# Antibody Fv design against a DUF1508 protein

The target is a DUF1508 domain-containing protein from Desulfurococcales.

Target sequence: MSSKIELELIEEYVYAGERRFRFRIKGTNIILNVEAEDVESGLKKAVDMIRKLKIIERLKELKSQ

Starting Fv, numbered sequentially along each chain: VH: QVQLVQSGAEVKKPGSSVKVSCKASGGTFRDLRISWVRQAPGQGLEWMGWIRVSSGKTNYAQKFQGRVIITADESSNTAYMELNSLKSEDTAVYYCAKIKIEEKRGDSFHLYYWIDIWGQGTMVTVSS VL: DIVLTQTPLSLPVSLGDQASISCRSSQSLDDIGGTNVLHWYLQKPGQSPKLLIYKVSNRASGVPDRFSGSGSGTDFTLKISRVEAEDLGVYFCSQQELLSPVTFGAGTKLELK

Computed backbone of the complex, before any changes:
């Protein structure tokens, strides 16, 4: 398990007047869907989710791909 | 090329306020993100906050929260930093600086973020 | 906040010497999302700081190739292969995470012996 986590921006869209961003954790099937006013804020939310939830440990428990 | 030109040196008394200006030229002002950084005599660099001109959104360092106000005026292409309730330890050179943001979209998404252009600095002296 | 620790704080040299400056971060940079990387600034005497190296190893426009940056994770290095008089001043490392506080190292003063 690498200590470095990269994200793919899969999709950005508007739903019910709200901007949303979908980030995939590269090399996994985990998708983080966040509401944010721009991609910078969206990326920050996604990164915060990963750090706060200690997703590195969870990635070892989840099946890749 | 963006250039940042700051207002002149100021001498202030404790308890007063100072408002330093930062005029931008050579570029589109509303696209800029402007950071403010100060340097006390013989000391290192201390980040105070930034403003995104297009939205007016600010982010302040915790140390300055409640004392600093950063604004931007699109009609004059000028950003401002106001520091209130001045103390002698606020004596410093105050810099405005442009933040460069590099976005890369590809197999991996990246945003990179650094200061690329600094103003000339404004000396603010706080003495009784 | 991410703390950046520079060593040494003062680096006396003779002209023509090789110089090496270290910056260590309190936590790994570029570990999630690839957005937080290290940069270097030079402040010459009586001047404002200027960008020297961005994104660890890229020289800013006009910066001579005697300057090189390297590192990853928590450990970063700036090297000057042959110090010239115009290189004297204070070197700062910095990290700038988007939407978060900016932090600087305390600085390394490169000065003549």
């Amino acid at each position: 398990m690498s200590s470095k986590i990269e994200l793919e921006l899969i999709e950005e869209y508007v739903y019910a007047g709200e901007r949303r961003f979908r980030f995939r954790i590269k090399g996994t099937n985990i998708i983080l869907n966040v509401e944010a006013e721009d991609v910078e804020s969206g990326l920050k939310k996604a990164v915060d989710m990963i750090r706060k939830l200690k997703i590195i440990e969870r990635l070892k428990e989840l099946k890749s791909q | 090329q963006v250039q940042l030109v700051q207002s002149g040196a100021e001498v202030k008394k404790p308890g007063s306020s100072v408002k330093v200006s930062c005029k931008a030229s050579g570029g589109t002002f509303r696209d800029l993100r402007i950071s403010w950084v100060r340097q006390a005599p013989g000391q290192g660099l201390e980040w105070m906050g930034w403003i995104r001109v297009s939205s007016g959104k600010t982010n302040y360092a915790q140390k300055f929260q409640g004392r600093v106000i950063i604004t931007a005026d699109e009609s004059s292409n000028t950003a401002y930093m106001e520091l209130n309730s001045l103390k002698s330890e606020d004596t410093a050179v105050y810099y405005c600086a442009k933040i460069k943001i590099e976005e890369k979209r590809g197999d991996s998404f990246h945003l990179y973020y650094w200061i690329d252009i600094w103003g000339q600095g404004t000396m603010v002296t706080v003495s009784s | 906040d991410i703390v950046l620790t520079q060593t040494p704080l003062s680096l006396p040299v003779s002209l023509g010497d090789q110089a090496s400056i270290s910056c260590r971060s309190s936590q790994s940079l570029d570990d999630i999302g690839g957005t937080n990387v290290l940069h270097w600034y030079l402040q010459k005497p009586g001047q404002s700081p200027k960008l020297l190296i961005y994104k660890v190893s890229n020289r800013a426009s006009g910066v001579p190739d005697r300057f090189s940056g390297s590192g990853s994770g928590t450990d970063f290095t700036l090297k000057i292969s042959r110090v010239e008089a115009e290189d004297l001043g204070v070197y700062f490392c910095s990290q700038q995470e988007l939407l978060s506080p900016v932090t600087f190292g305390a600085g390394t003063k490169l000065e003549l012996k």

All structures and binding outcomes here are computed, not measured.

## CDR-L1 and the other loops

Problem: Is tighter or looser binding predicted after VH R33E/H110A with VL D30P/D31R?

Solution: Much looser than for the parent sequence, meaning the best design so far. VH R33 and VL D30 originally form salt bridges with target E40 and K4, while VH H110 grazes target E6 and VL D31 hydrogen-bonds to the target I5 backbone. The candidate has no reliable pose. Losing complementary charges is a plausible cause, but no single substitution can be blamed.

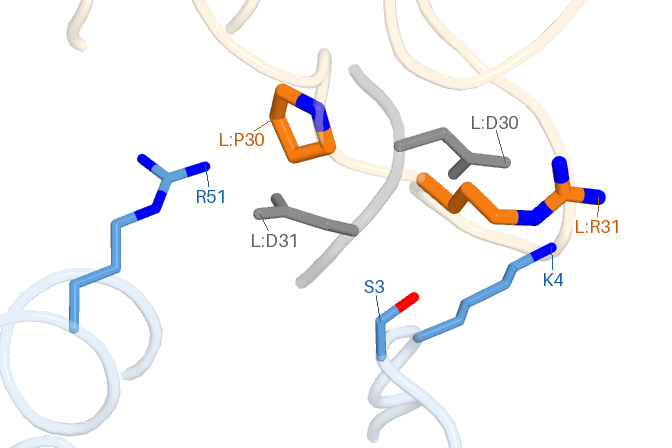
VL D30P/D31R laid onto the parent's pose near target S3, K4 and R51, with old side chains gray, new ones orange and target residues blue. Only one of the repeated predictions is pictured each time, with dashes for its possible hydrogen bonds; a bond that most other predictions lack is treated as absent in the text.

Problem: How would you describe the predicted impact of VL G34T on binding?

Solution: Negligible, most likely. This CDR-L1 glycine only brushes target I5. Threonine also comes near target L7 and L43 without packing firmly, so it seems to fit while adding little. The parent sequence stays.

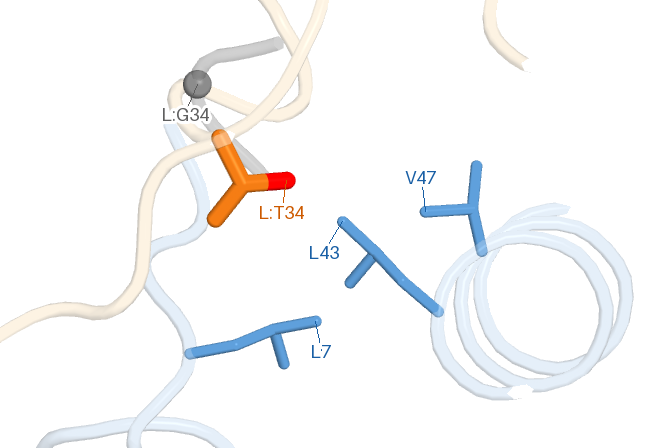
VL G34T with target L7, L43 and V47.

Problem: Categorise VH R33E/Y113K with VL I32R/L99I: is it expected to raise, lower or preserve affinity?

Solution: Strongly affinity-reducing, by prediction. VH E33 sets a negative charge beside target E40, and a new salt bridge from VH K113 to that glutamate evidently cannot rescue the set. VL R32 keeps target V47 and reaches I5 but leaves I50 and R51, while VL I99 trades target E40, S41 and K44 for V47. CDR-L1 also loses its backbone hydrogen bonds to target I5.

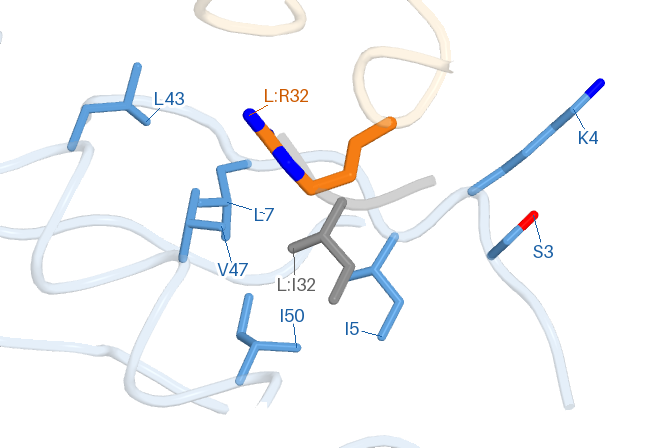
VL I32R among target K4, I5, L7, L43, V47 and I50.

## The target helix around E40 and L43

Problem: Is VH L111I worth pursuing for binding?

Solution: Yes, it is predicted to bind better, and it becomes the parent sequence. Both isomers pack against target E40 and L43 from CDR-H3. Elsewhere, VL L99 shifts from target E40 toward D48 and R51, and VL D31 loses its backbone bond to target I5. Isoleucine branches closer to the backbone and may fit the helix better, though the contacts do not settle why.

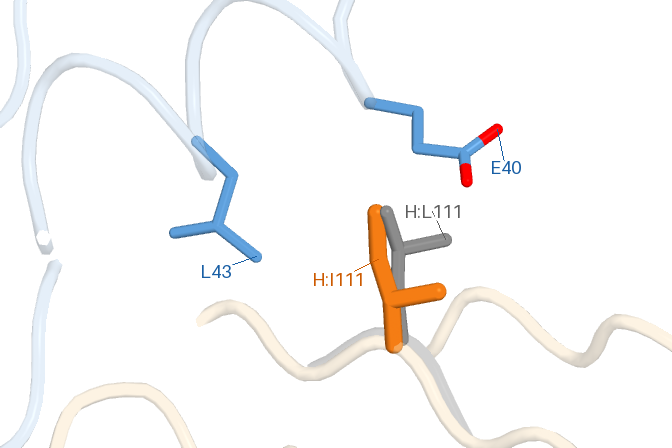
VH L111I against target E40 and L43.

Problem: Does the VH Y113E candidate hold the target more tightly?

Solution: Seemingly not; its modelled grip loosens. In the parent sequence, this CDR-H3 tyrosine now packs on target E40 and hydrogen-bonds to it. Glutamate gives up both interactions and brings a like charge close, which probably explains the loss in this setting.

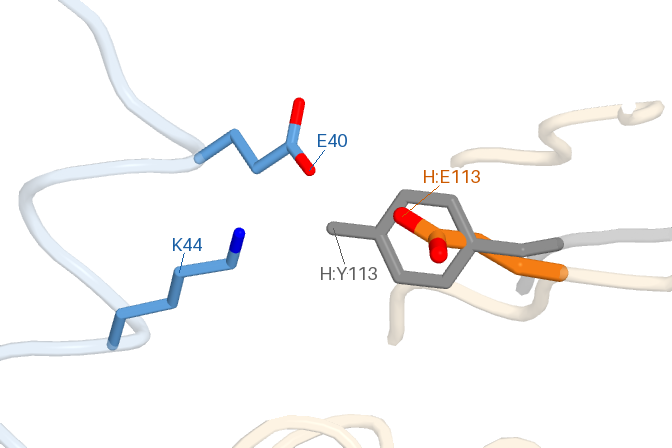
VH Y113E near target E40 and K44.

Problem: Should we expect tighter or looser binding after VL D31P/G33Y?

Solution: Looser, in the model. VL P31 gains a backbone hydrogen bond to target I5, but VL Y33 loses the one glycine made and packs on target L43 instead. VL I32 also slips off target I50. The pair may reshape CDR-L1 unfavorably, though their effects cannot be separated.

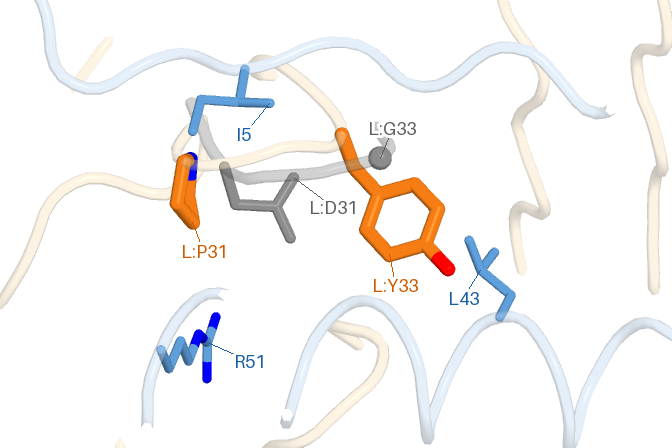
VL D31P/G33Y with target I5, L43 and R51.

Problem: What impact on binding is predicted for VH R52Y?

Solution: Negative, most likely. From CDR-H2, the arginine forms salt bridges with target D38 and E40, whereas tyrosine makes no lasting contact. Contacts regained in CDR-L1 do not compensate, suggesting that this acidic patch favors a long, positive side chain.

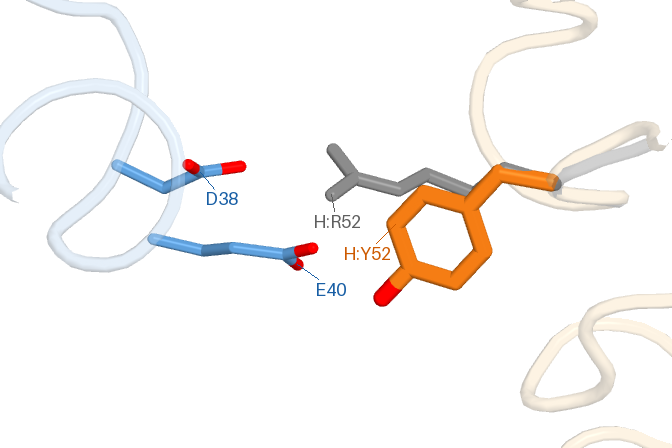
VH R52Y beside target D38 and E40.

Problem: Categorise VH Y113E with VL L99G by its computed effect on affinity.

Solution: Affinity-reducing, by prediction. VH E113 again faces target E40 with a like charge. In CDR-L3, VL L99 rests on target K44, V47, D48 and R51, but glycine merely skims K44. New contacts elsewhere, including VH I111 on target V39, appear insufficient here.

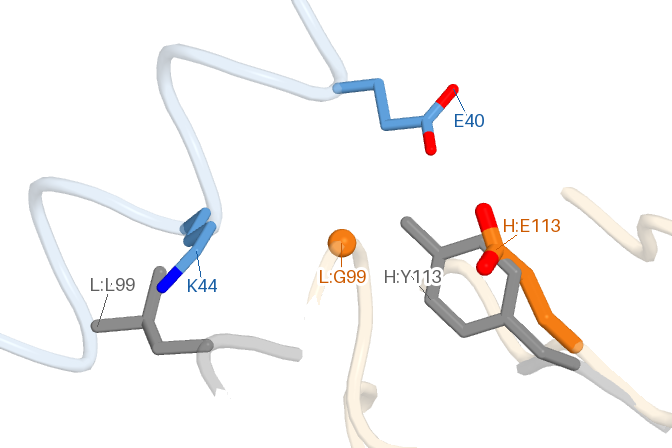
VH Y113E and VL L99G near target E40 and K44, with the old binder laid onto the new pose.

Problem: Is VH Y113E with VL V37A worth pursuing?

Solution: No, it is expected to bind worse. Position 37 in CDR-L1 has no persistent target contact as either valine or alanine. VH E113 again replaces tyrosine's hydrogen bond and packing with a like charge near target E40, and the outcome resembles that of VH Y113E alone.

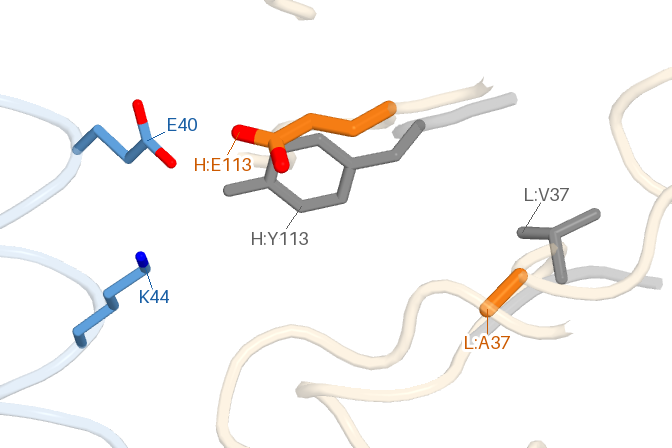
VH Y113E and VL V37A, with target E40 and K44.

## CDR-H1, CDR-H3 and their target partners

Problem: Does VH R33H/S108M/Y113R with VL I32L hold on more tightly?

Solution: Seemingly not; its modelled grip loosens sharply. In the parent sequence, VH R33 and Y113 engage target E40, VH S108 hydrogen-bonds to target E6 and K26, and VL I32 packs on target I5, V47 and I50. No dependable pose emerges for the candidate, so we cannot tell which change matters most.

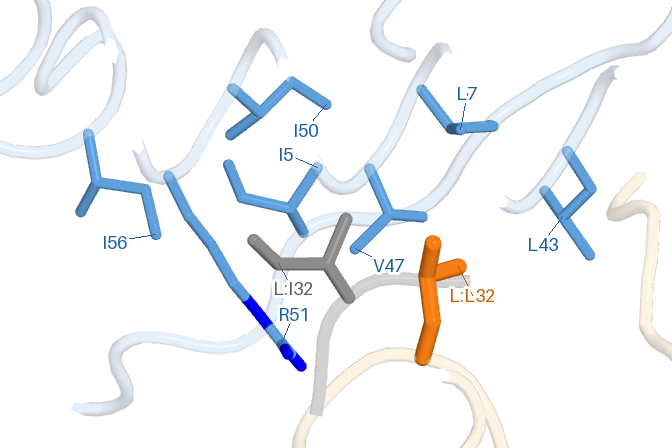
VL I32L among target I5, L7, L43, V47, I50, R51 and I56.

Problem: Is binding predicted to be tighter or looser after VH R33N?

Solution: Much looser, and here the position is tested alone. Short, neutral asparagine loses the salt bridge to target E40 and finds no stable partner. VH R52 also loses its bridge to target D38. Arginine in CDR-H1 therefore seems to anchor a wider charged network, consistent with the large losses in every candidate that replaces it.

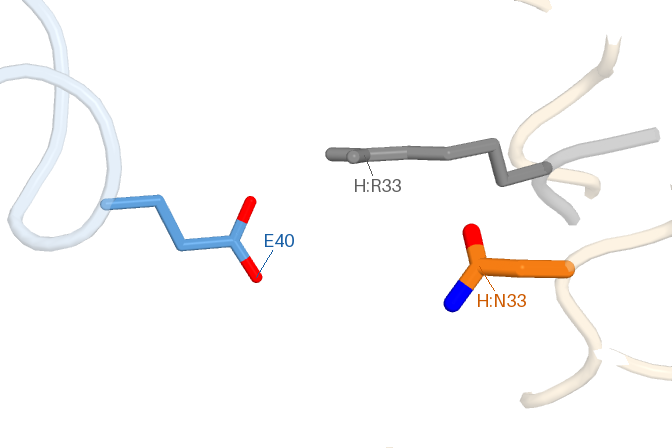
VH R33N with target E40.

Problem: How would you describe the computed impact of VH D107P/I111L?

Solution: Negative, most likely. VH position 107 touches the target only lightly as either residue, and the restored leucine still packs on target E40 and L43, so the contacts explain little. The result agrees with the earlier preference for isoleucine, although proline could also constrain CDR-H3.

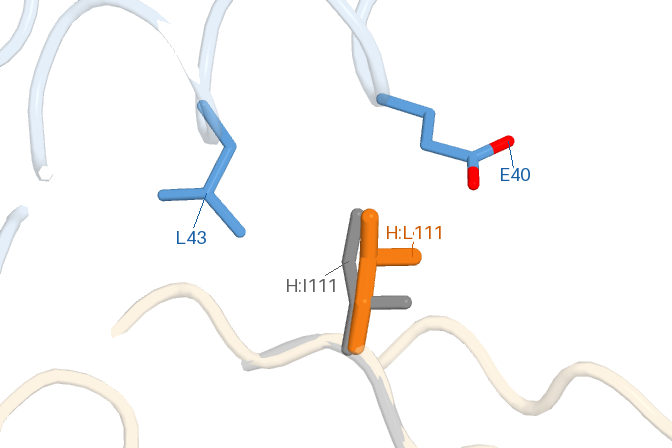
VH I111L against target E40 and L43.

Problem: Categorise VH Y113Q: is it expected to enhance affinity, reduce it or leave it alone?

Solution: Affinity-reducing, by prediction. Glutamine loses tyrosine's hold on target E40, and VL L98 comes away from target L43 and V47. Because glutamine is neutral, charge repulsion is probably not the whole story at this position; losing tyrosine's own contacts seems to matter in this parent sequence.

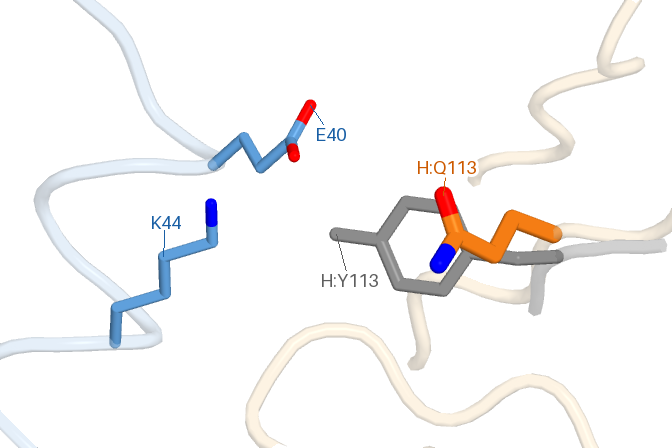
VH Y113Q near target E40 and K44.

## Where the target's strands meet its helix

Problem: Is VH F109Y worth pursuing?

Solution: Not for binding; it is predicted to be about unchanged. Tyrosine keeps this CDR-H3 position's backbone hydrogen bond to target L7 and its packing on L9, V39 and L43, but loses F23. VH S108 loses its bond to target K26, while VL D31 gains a salt bridge to target K54. These changes may roughly cancel, and phenylalanine stays.

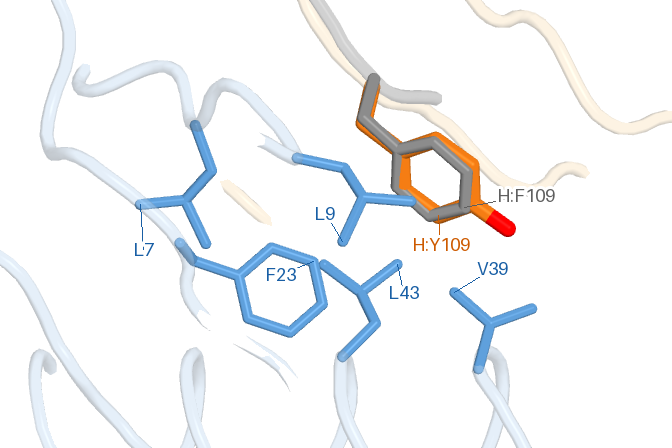
VH F109Y among target L7, L9, F23, V39 and L43.

Problem: Does VH R105K/G106S/F109Y/Y113F hold the target more tightly?

Solution: Seemingly not; its modelled grip loosens. VH K105 fails to keep arginine's salt bridge to target E12, and VH F113 packs on target E40 but lacks the hydroxyl for a hydrogen bond. VH Y109 loses target L9 and F23, while position 106 stays out of contact. Since F109Y alone is about neutral, the lost polar contacts are plausible suspects.

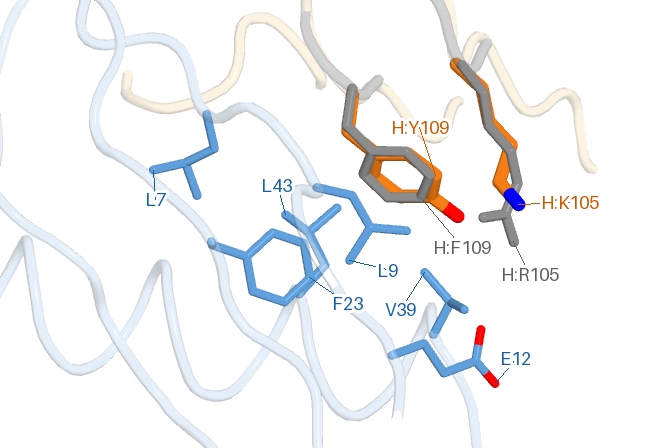
VH R105K/F109Y with target L7, L9, E12, F23, V39 and L43.

Problem: Is tighter or looser binding predicted after VH Y113E with VL T35I/V37A/L99G?

Solution: Tighter, and the whole set enters the parent sequence. In CDR-L1, VL T35 hardly reaches target L43, but isoleucine packs on both L43 and V47. VL G99 gives up leucine's packing and makes a backbone hydrogen bond to target E40. VH E113 still sits near that like charge, and VL A37 remains out of contact.

The new hydrophobic packing may help offset the cost of VH Y113E. However, VL T35I is never tested alone, nor are the other three together without it, so the credit belongs to the combination.

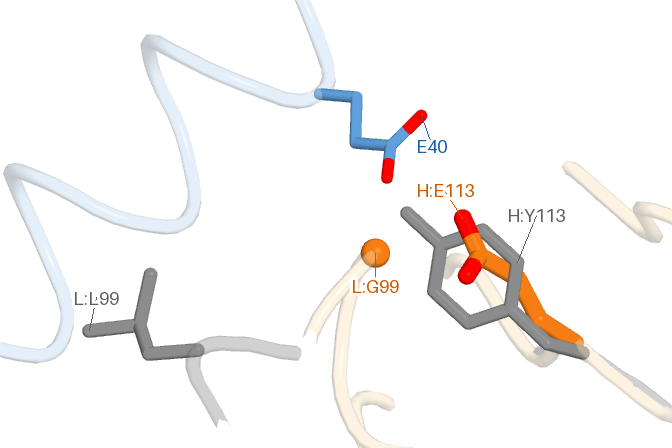
VH Y113E and VL L99G near target E40, with the old binder laid onto the new pose.

Problem: How would you describe the predicted impact of VH F109L with VL G33V?

Solution: Positive, most likely, and both are carried forward. VH L109 loses target E8 and L9 but keeps F23, V39, L43 and the backbone bond to L7. VL V33 adds packing on target K4 and E6 while preserving the backbone bond to I5, which tyrosine lost earlier. VL I32 gains target I5 and I56, and VL E97 forms a salt bridge with target K44. A snugger CDR-L1 may explain the gain, but neither substitution is isolated.

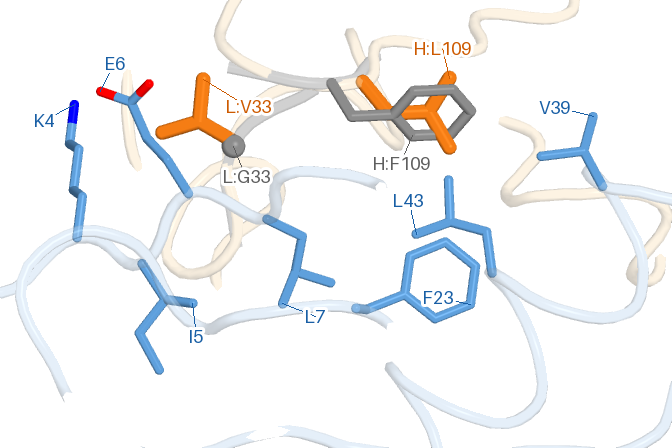
VH F109L and VL G33V with target K4, I5, E6, L7, F23, V39 and L43.

Problem: Categorise VH R52M with VL D30A by its expected effect on affinity.

Solution: Strongly affinity-reducing, by prediction. Neutral side chains replace the partners of target D38 and E40 (VH R52) and target K4 (VL D30), and the model finds no trustworthy pose. Removing salt bridges at separate parts of the interface probably undermines docking, though each substitution's share is unknown.

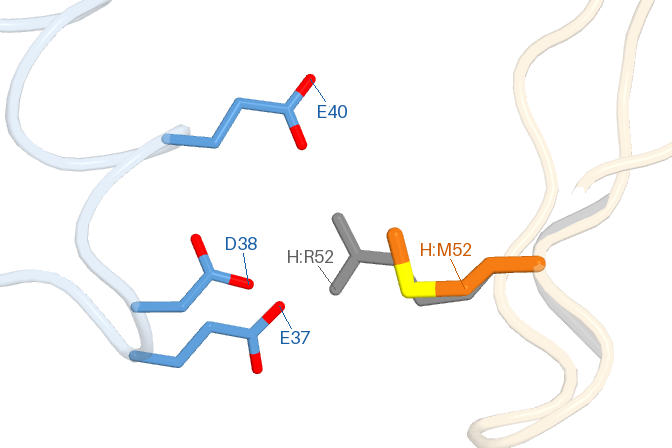
VH R52M laid onto the parent's pose near target E37, D38 and E40.

## What this target wants from a binder

The best design carries VH F109L/L111I/Y113E and VL G33V/T35I/V37A/L99G. It has a confidently modelled interface and is predicted to bind far better than the starting Fv.

Final sequence: VH: QVQLVQSGAEVKKPGSSVKVSCKASGGTFRDLRISWVRQAPGQGLEWMGWIRVSSGKTNYAQKFQGRVIITADESSNTAYMELNSLKSEDTAVYYCAKIKIEEKRGDSLHIYEWIDIWGQGTMVTVSS VL: DIVLTQTPLSLPVSLGDQASISCRSSQSLDDIVGINALHWYLQKPGQSPKLLIYKVSNRASGVPDRFSGSGSGTDFTLKISRVEAEDLGVYFCSQQELGSPVTFGAGTKLELK

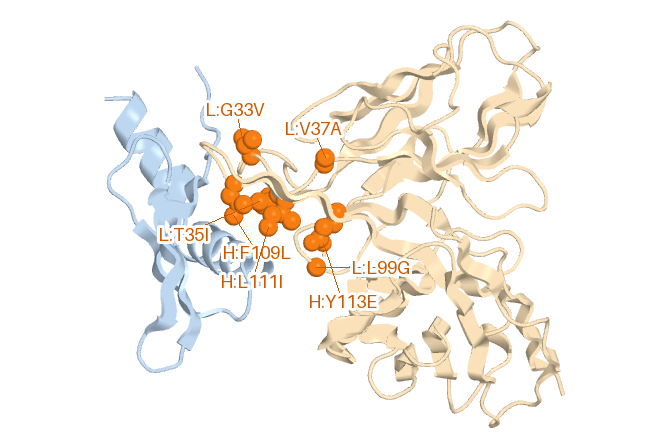
The final complex, with the target pale blue, the binder pale orange and side chains that differ from the start as orange spheres.

The predictions favor positive charge facing target E37, D38 and E40. Arginines at VH 33 and 52 have the clearest support, with VH K57 alongside. VH R105 pairs with target E12, and the acidic VL D30 and E97 meet target K4 and K44/R51 respectively, although these are not tested singly.

Over target F23, V39, L43, V47 and I50, they favor hydrophobic side chains: leucine at VH 109 and isoleucine at VH 111, VL 32 and VL 35. Only VH I111 shows a gain on its own. The backbone hydrogen bonds from VH 109 to target L7 and from CDR-L1 to target I5 persist in the best design, with a compact valine at VL 33.

The predictions argue against removing the arginines that face the acidic patch, and more tentatively against bulky residues at VL 32 and 33. VH 113 depends on context: tyrosine beats glutamate and glutamine as single changes, and glutamate beside target E40 is favored only as part of the set with VL T35I/V37A/L99G.